# Designing a minibinder for the flagellar protein FlgN

The helical site on the bacterial flagellar protein FlgN mixes nonpolar side chains with acidic and basic ones. A binder has to cover greasy surface while accommodating the charges around it.

Target sequence: MSLGNRELYTLIESHRSILIKIYDSSIEISKLDLDSDYVLLDQILEMREALFNELSSLYAKIEMIKEGVGQEEFLSAYKENDRYIDMILEMDNRNRNSIEKFGKMLNSEKLYLMNKKKAVGNYKISDIKKSKFFDRIS

Starting 64-residue minibinder: LKFRRKKNMSRPELKHWLLMAENEYGYDDEVSEQIEKIRKAVKEGDDVDELVEKLEEIIEEVEQ

The two are predicted to dock like this:
């Protein structure tokens, strides 16, 4: 394995490691009780933002040097990365549907509670609406 | 703007691009639905060019 090929394989491995972490976070989200795990959801989404930034940086580097191997060699080395991308997209679509249903229910309940609680005080239901996951689940 | 695809993306390049687009714009129902259409077309071996162009249009509308 040449030195340039070693760099490419190292980048692909690092990229796959980040994909695995993103996928694991998607699985964690699918297990949440959205009624009670709202703080945990927000923490997971914050971690995901950092992971996606790193993923983008690694992929840009891969794209710069992937021509150093043949197309068949690249596709073989990248096969597991491609599989994890498919798995993330599928799981995040399911998670998005669950969170949308929860957000709609919470909005209805928030409006009802706000009408009842005007004399006592507020609680902040808006964190779900402003959460990166609610805006960017995928 | 930043989600203009390069011409002649390979299937792995397209999937990575879709992952980035879903992360950035997947909160929009129309974006999410279009991404799923493209994923289905990829699985079935169908031509994706018109579907990807449509996604780019949807993203452009969301950015405005």
């Amino acid at each position: 394995m040449s030195l340039g090929n070693r760099e490419l394989y190292t980048l692909i491995e690092s990229h796959r490691s980040i994909l695995i972490k993103i996928y694991d976070s998607s699985i964690e989200i699918s297990k949440l009780d959205l009624d009670s795990d709202y703080v945990l959801l927000d923490q997971i989404l914050e971690m995901r933002e950092a992971l996606f930034n790193e993923l983008s940086s690694l992929y840009a580097k891969i794209e710069m040097i992937k021509e150093g191997v043949g197309q068949e060699e690249f596709l073989s080395a990248y096969k597991e990365n491609d599989r994890y991308i498919d798995m993330i997209l599928e799981m995040d679509n399911r998670n998005r549907n669950s969170i949308e249903k929860f957000g709609k229910m919470l909005n209805s309940e928030k409006l009802y509670l706000m009408n009842k609680k005007k004399a006592v005080g507020n609680y902040k239901i808006s964190d779900i609406k402003k959460s990166k996951f609610f805006d960017r689940i995928s | 703007l930043k989600f203009r695809r390069k011409k002649n993306m390979s299937r792995p390049e397209l999937k990575h691009w879709l992952l980035m687009a879903e992360n950035e714009y997947g909160y929009d129902d129309e974006v999410s639905e279009q991404i799923e259409k493209i994923r289905k077309a990829v699985k079935e071996g169908d031509d994706v060019d018109e579907l990807v162009e449509k996604l780019e249009e949807i993203i452009e509308e969301v950015e405005q």

Every structure and binding change here comes from a computer model judging predicted interfaces, not from measurement. Each design edits the template, the best binder so far. Edited positions belong to the binder, and the residues they contact belong to the target.

## The first helix and the following loop

What happens with H16->F and E24->R, where H16 hydrogen-bonds to target H15 and lies against Y59 and I85, and E24 has no steady partner? Predicted affinity holds level. In a shifted pose, F16 touches H15, L55, Y59 and I85, while R24 stays free. Nonpolar contact may make up for the lost hydrogen bond.

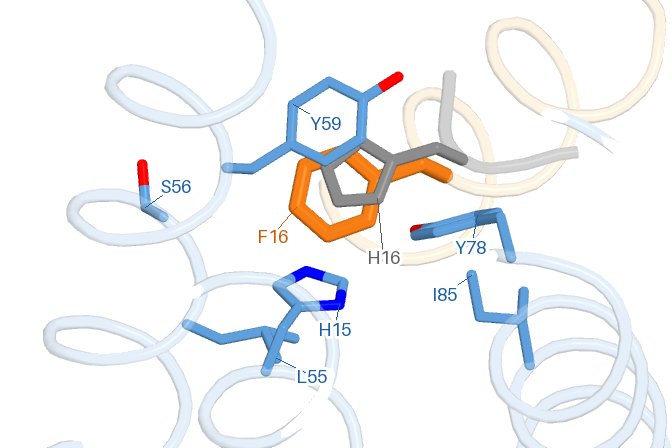
H16->F near target H15, L55, Y59 and I85, with the old side chain gray, the new one orange and target residues blue. Each close-up shows one of several predicted models, with close polar atoms joined by dashes; the text goes by what most predictions agree on, which may be fewer bonds.

How do G26->H and E36->Y fare, given that G26 makes a backbone hydrogen bond to target R96 and E36 rests on N93? The model finds little difference. H26 has no lasting contact, Y36 only grazes N93, and binder S32 also loses its hydrogen bond to R96, so these bonds appear dispensable.

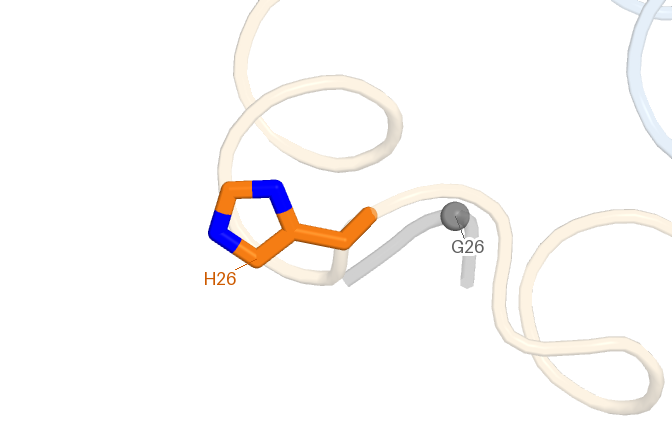
G26->H, with the old binder overlaid on the new pose and no target residue near enough to draw.

What about E24->Q, at an unengaged position, with Y27->V, which replaces a ring lying on target R136? Predicted affinity is about the same. Q24 remains free and V27 meets D135 and R136, suggesting that the loop needs no ring here.

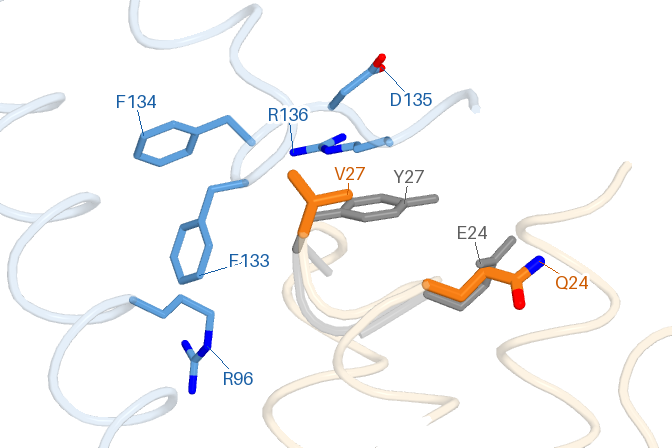
Y27->V and E24->Q, with target R96, D135 and R136.

## The nonpolar patch and its borders

Binder L18 skims target L89, while R39 lies against L89 and E90 and hydrogen-bonds to the D86 backbone. What follows from L18->Y and R39->Y? Predicted affinity decreases sharply. Both tyrosines touch L89 and Y39 hydrogen-bonds to E90, but the pose shifts, and binder E22 and E36 lose contacts. Crowding or the loss of a positive charge near acidic residues could be responsible.

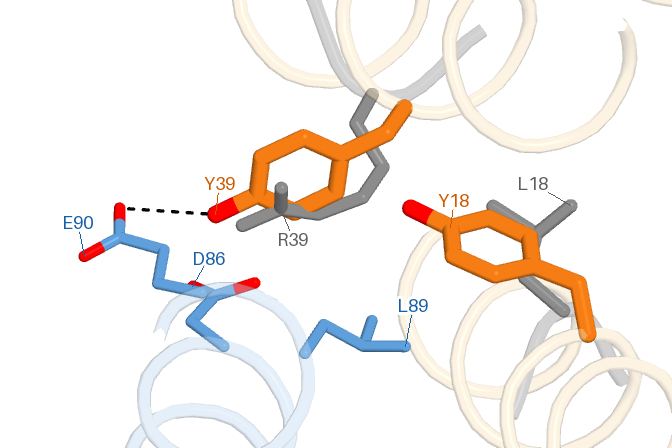
R39->Y and L18->Y beside target D86, L89 and E90.

What do P12->Y and L19->Y do, when P12 sits on target L75 and Y78, and L19 nestles among F52, I85, I88 and L89? This design is far less likely to bind, by the model. It docks differently, with Y12 taking over the patch that L19 held and Y19 moving to L89 and N93. The original arrangement may lack room for one or both rings.

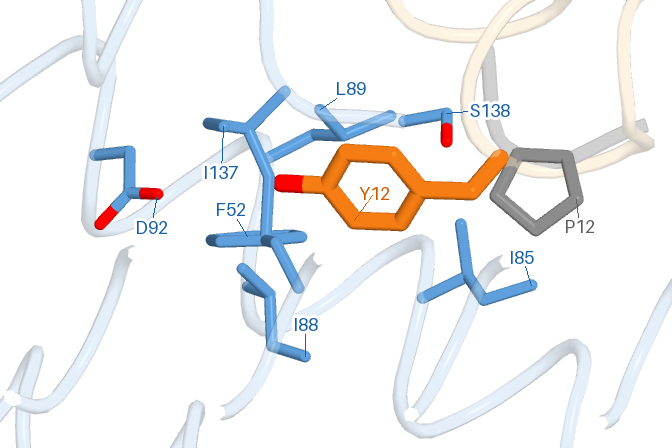
P12->Y with target F52, I85, I88 and L89, and the old binder overlaid on the new pose.

Binder N23 touches target F52, and Y27 touches R136. What comes of N23->L and Y27->M? Predicted affinity barely moves. The pose shifts, L23 meets I22 and F52, and M27 finds I99. Binder L19 loses F52, so the new nonpolar contacts may merely replace old ones.

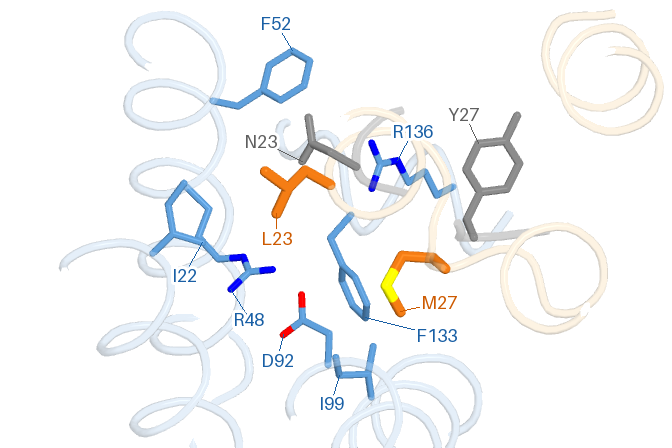
Y27->M and N23->L, with target I22, F52, I99 and R136.

How does the model treat L19->I, amid target F52, I85, I88 and L89, together with E24->D at the free position? It predicts a large decrease in affinity. I19 keeps the same partners, while D24 sits near the like-charged E49. Isoleucine's branch close to the backbone may fit poorly, or the acids may repel; the pair leaves this unresolved.

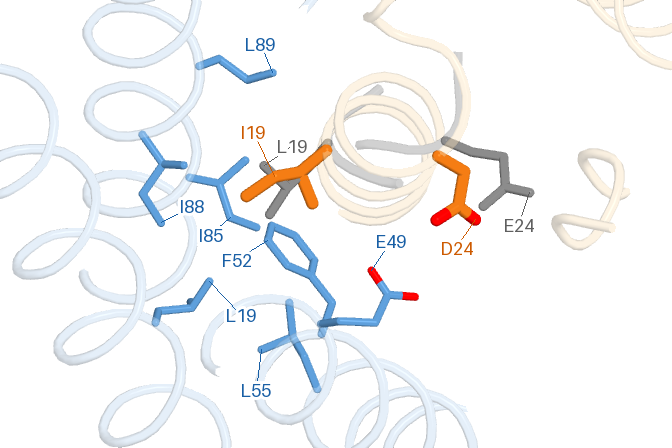
L19->I and E24->D, with target E49, F52, I85, I88 and L89.

## The loop and the acidic edge

What results from G26->Q and Y27->D, where the G26 backbone bonds to target R96 and Y27 leans on R136? Predicted affinity increases, and both edits enter the template. Q26 keeps the backbone bond and D27 still touches R136. Elsewhere, binder E22 now lies against the like-charged D92, and P12 loses L75. An acid may suit the nearby arginines, but the contacts do not clearly explain the gain.

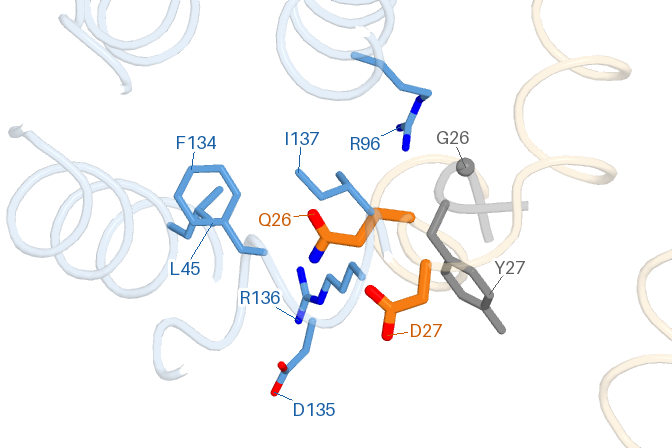
Y27->D and G26->Q near target R96, D135 and R136.

Binder K15 forms salt bridges with target D82 and D86, and E22 touches L89 and D92. What is the effect of K15->M and E22->R? The design is more likely to bind, by the model, and becomes the template. M15 lies on I85 and D86, while R22 keeps both neighbours and hydrogen-bonds to the D92 backbone. As the pose shifts, binder R11 pairs with D82 and P12 reaches F74 and L75. Relieving repulsion at D92 and covering I85 are both plausible contributions.

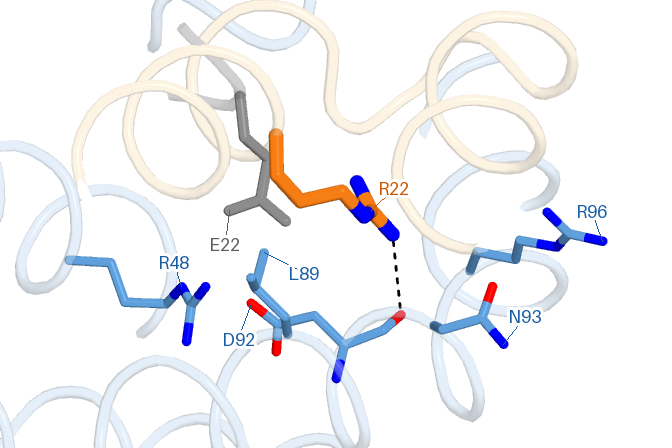
E22->R beside target L89, D92, N93 and R96.

## The ends and flanks of the interface

What of P12->V and D29->E, with P12 on target F74, L75 and Y78, and D29 salt-bridged to R96 near the like-charged E100? Predicted affinity is essentially unchanged. V12 keeps L75 and Y78, and E29 touches E100 but loses the bridge. Neither the proline nor that ion pair seems essential.

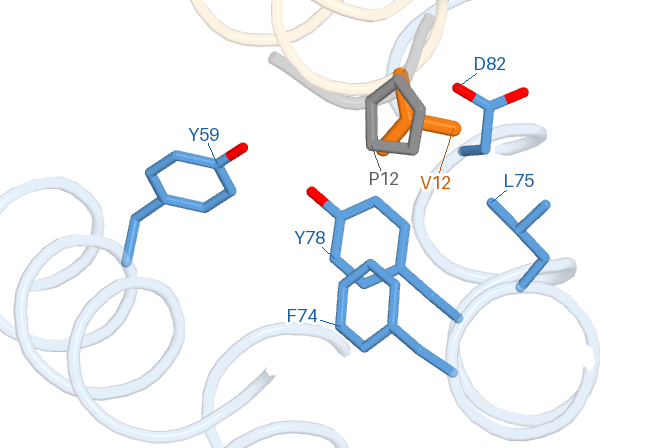
P12->V near target F74, L75 and Y78.

Binder R11 pairs with target D82, and R22 touches L89 and D92. What happens under R11->L and R22->Q? The design is about as likely to bind, by the model. L11 just brushes D82 and Q22 retains only L89, so neither positive charge appears necessary.

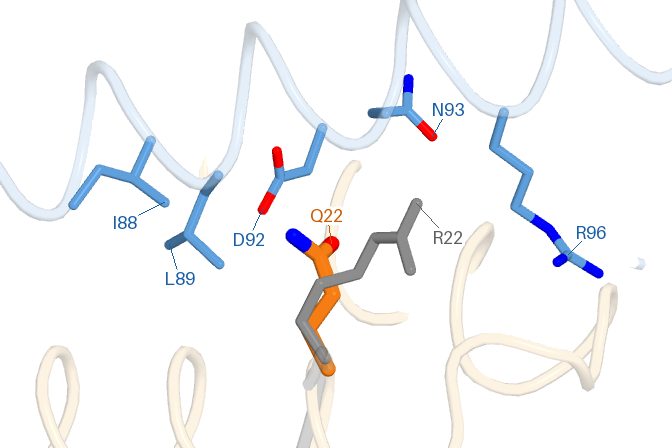
R22->Q with target L89, D92 and R96.

How do D29->F and E36->W perform, replacing the partners of target R96 and N93 respectively? Predicted affinity decreases. F29 lies on R96 and E100, and W36 on E90 and N93, while binder P12, L18 and R22 each lose contact with a neighbour. Large rings may suit this polar stretch poorly in combination, although tyrosine at 36 is tolerated in an earlier design.

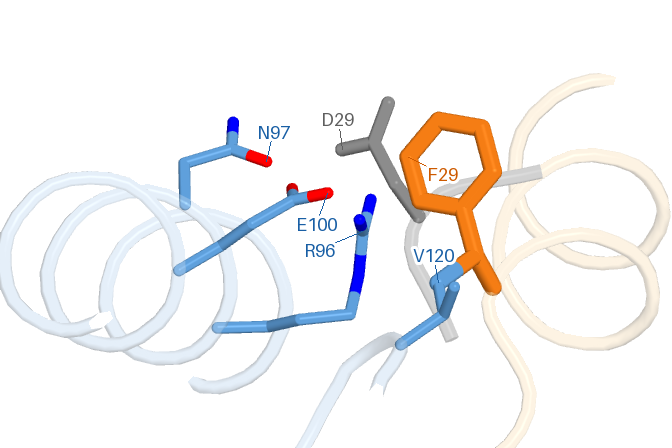
D29->F near target R96, N97 and E100.

What do R11->K and N23->Q bring, at the salt bridge to target D82 and the contact with F52? There is no clear change in predicted affinity. K11 has no stable partner and Q23 still touches F52, again suggesting that the bridge is optional.

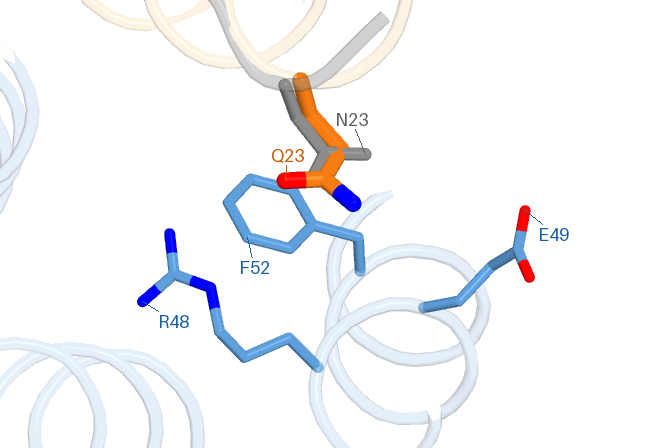
N23->Q beside target R48, E49 and F52.

And R11->L with M15->Y, where R11 pairs with target D82 and M15 covers I85 and D86? The model rates this level with the template. L11 touches D82, and Y15 spans D82, I85 and D86. Position 15 apparently has room for a ring but no need for one.

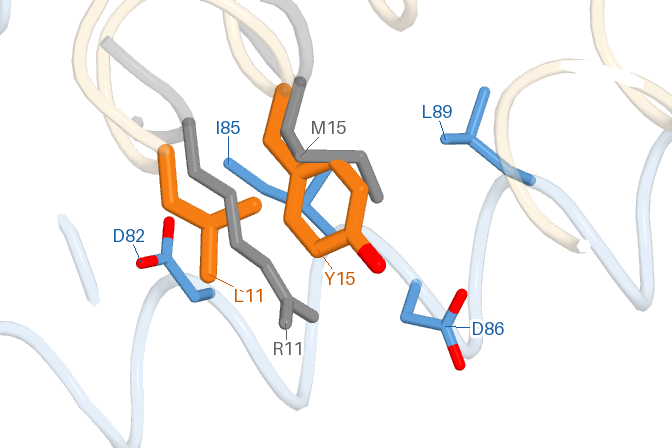
M15->Y and R11->L, with target D82, I85 and D86.

## The first helix and the region around target R96

What follows from L19->Y and D29->N, with L19 among target F52, I85, I88 and L89, and D29 paired with R96? Predicted affinity decreases steeply. Y19 trades I85 for L55, and N29 hydrogen-bonds to R96 and E100. Binder L18 leaves L89, R22 loses its bond to D92, and K43 its bridge to D86. Every design that replaces L19 fares much worse in the model, hinting at a tight steric fit, though each carries a second edit.

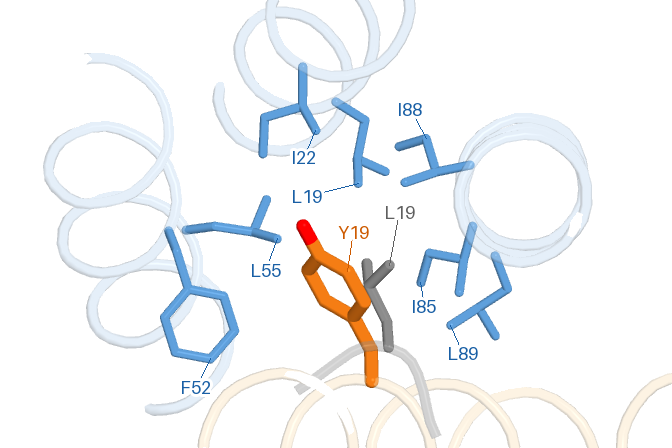
L19->Y among target F52, L55, I85, I88 and L89.

Binder E13 bridges to target K66 near the like-charged E63, and R22 touches L89 and D92. Where do E13->Y and R22->Q lead? Predicted affinity stays much as it is. Y13 lies on Y59 and E63, with a backbone hydrogen bond to Y59, and Q22 bonds to the L89 backbone. The new contacts may offset those given up.

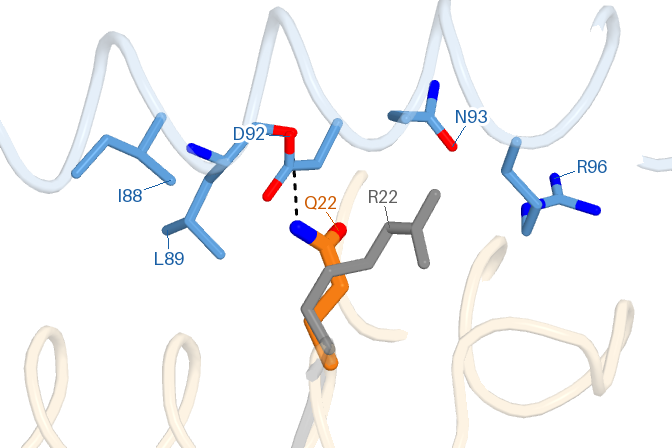
R22->Q near target I88, L89 and D92.

What about R22->K, against target L89 and D92, with D27->K, at a position that now has no steady partner? The design is no more or less likely to bind, by the model. K22 keeps both neighbours without the backbone bond, and K27 grazes I99. This argues against a negative charge at 27 being essential.

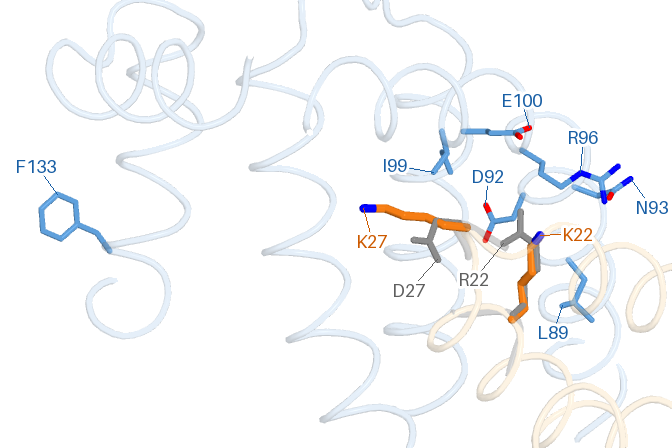
R22->K and D27->K, with target L89, D92, R96 and I99.

## What the target wants

The best design carries K15->M, E22->R, G26->Q and Y27->D. Its predicted affinity exceeds the starting binder's, and its modelled interface is confident.

Its sequence: LKFRRKKNMSRPELMHWLLMARNEYQDDDEVSEQIEKIRKAVKEGDDVDELVEKLEEIIEEVEQ

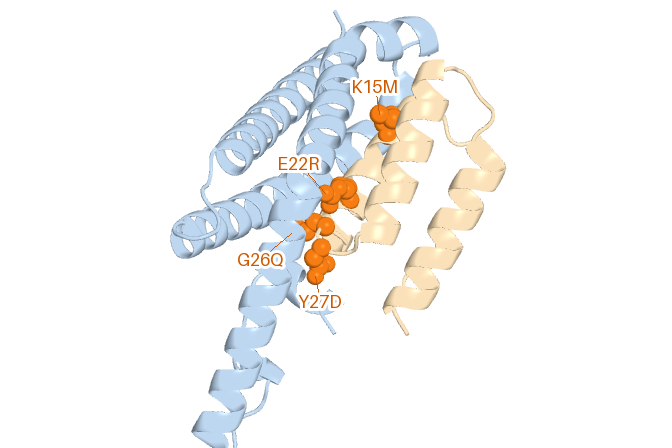
The final complex, with the target pale blue, the binder pale orange and side chains that differ from the start as orange spheres.

The predictions favor a nonpolar centre on the binder's first helix: leucine at 19 against target F52, I85, I88 and L89, flanked by binder M20 on target F52 and L55, and binder L18 on target L89. Proline or valine suits position 12, facing target L75 and Y78.

At the acidic edge, they favor methionine or tyrosine at binder position 15, and arginine, lysine or glutamine rather than glutamate at 22, near target D92. On the second helix, binder R39 and K43 pair with target D86, and an acid at 29 fits near target R96. The loop does well in the model with Q26 and D27, though position 27 accepts varied side chains.

The predictions disfavor designs that replace L19, put tyrosines at both 18 and 39, or put large rings at both 29 and 36. Aspartate at 24, near target E49, is also suspect. Because all edits come in pairs, these preferences for single positions remain inferences.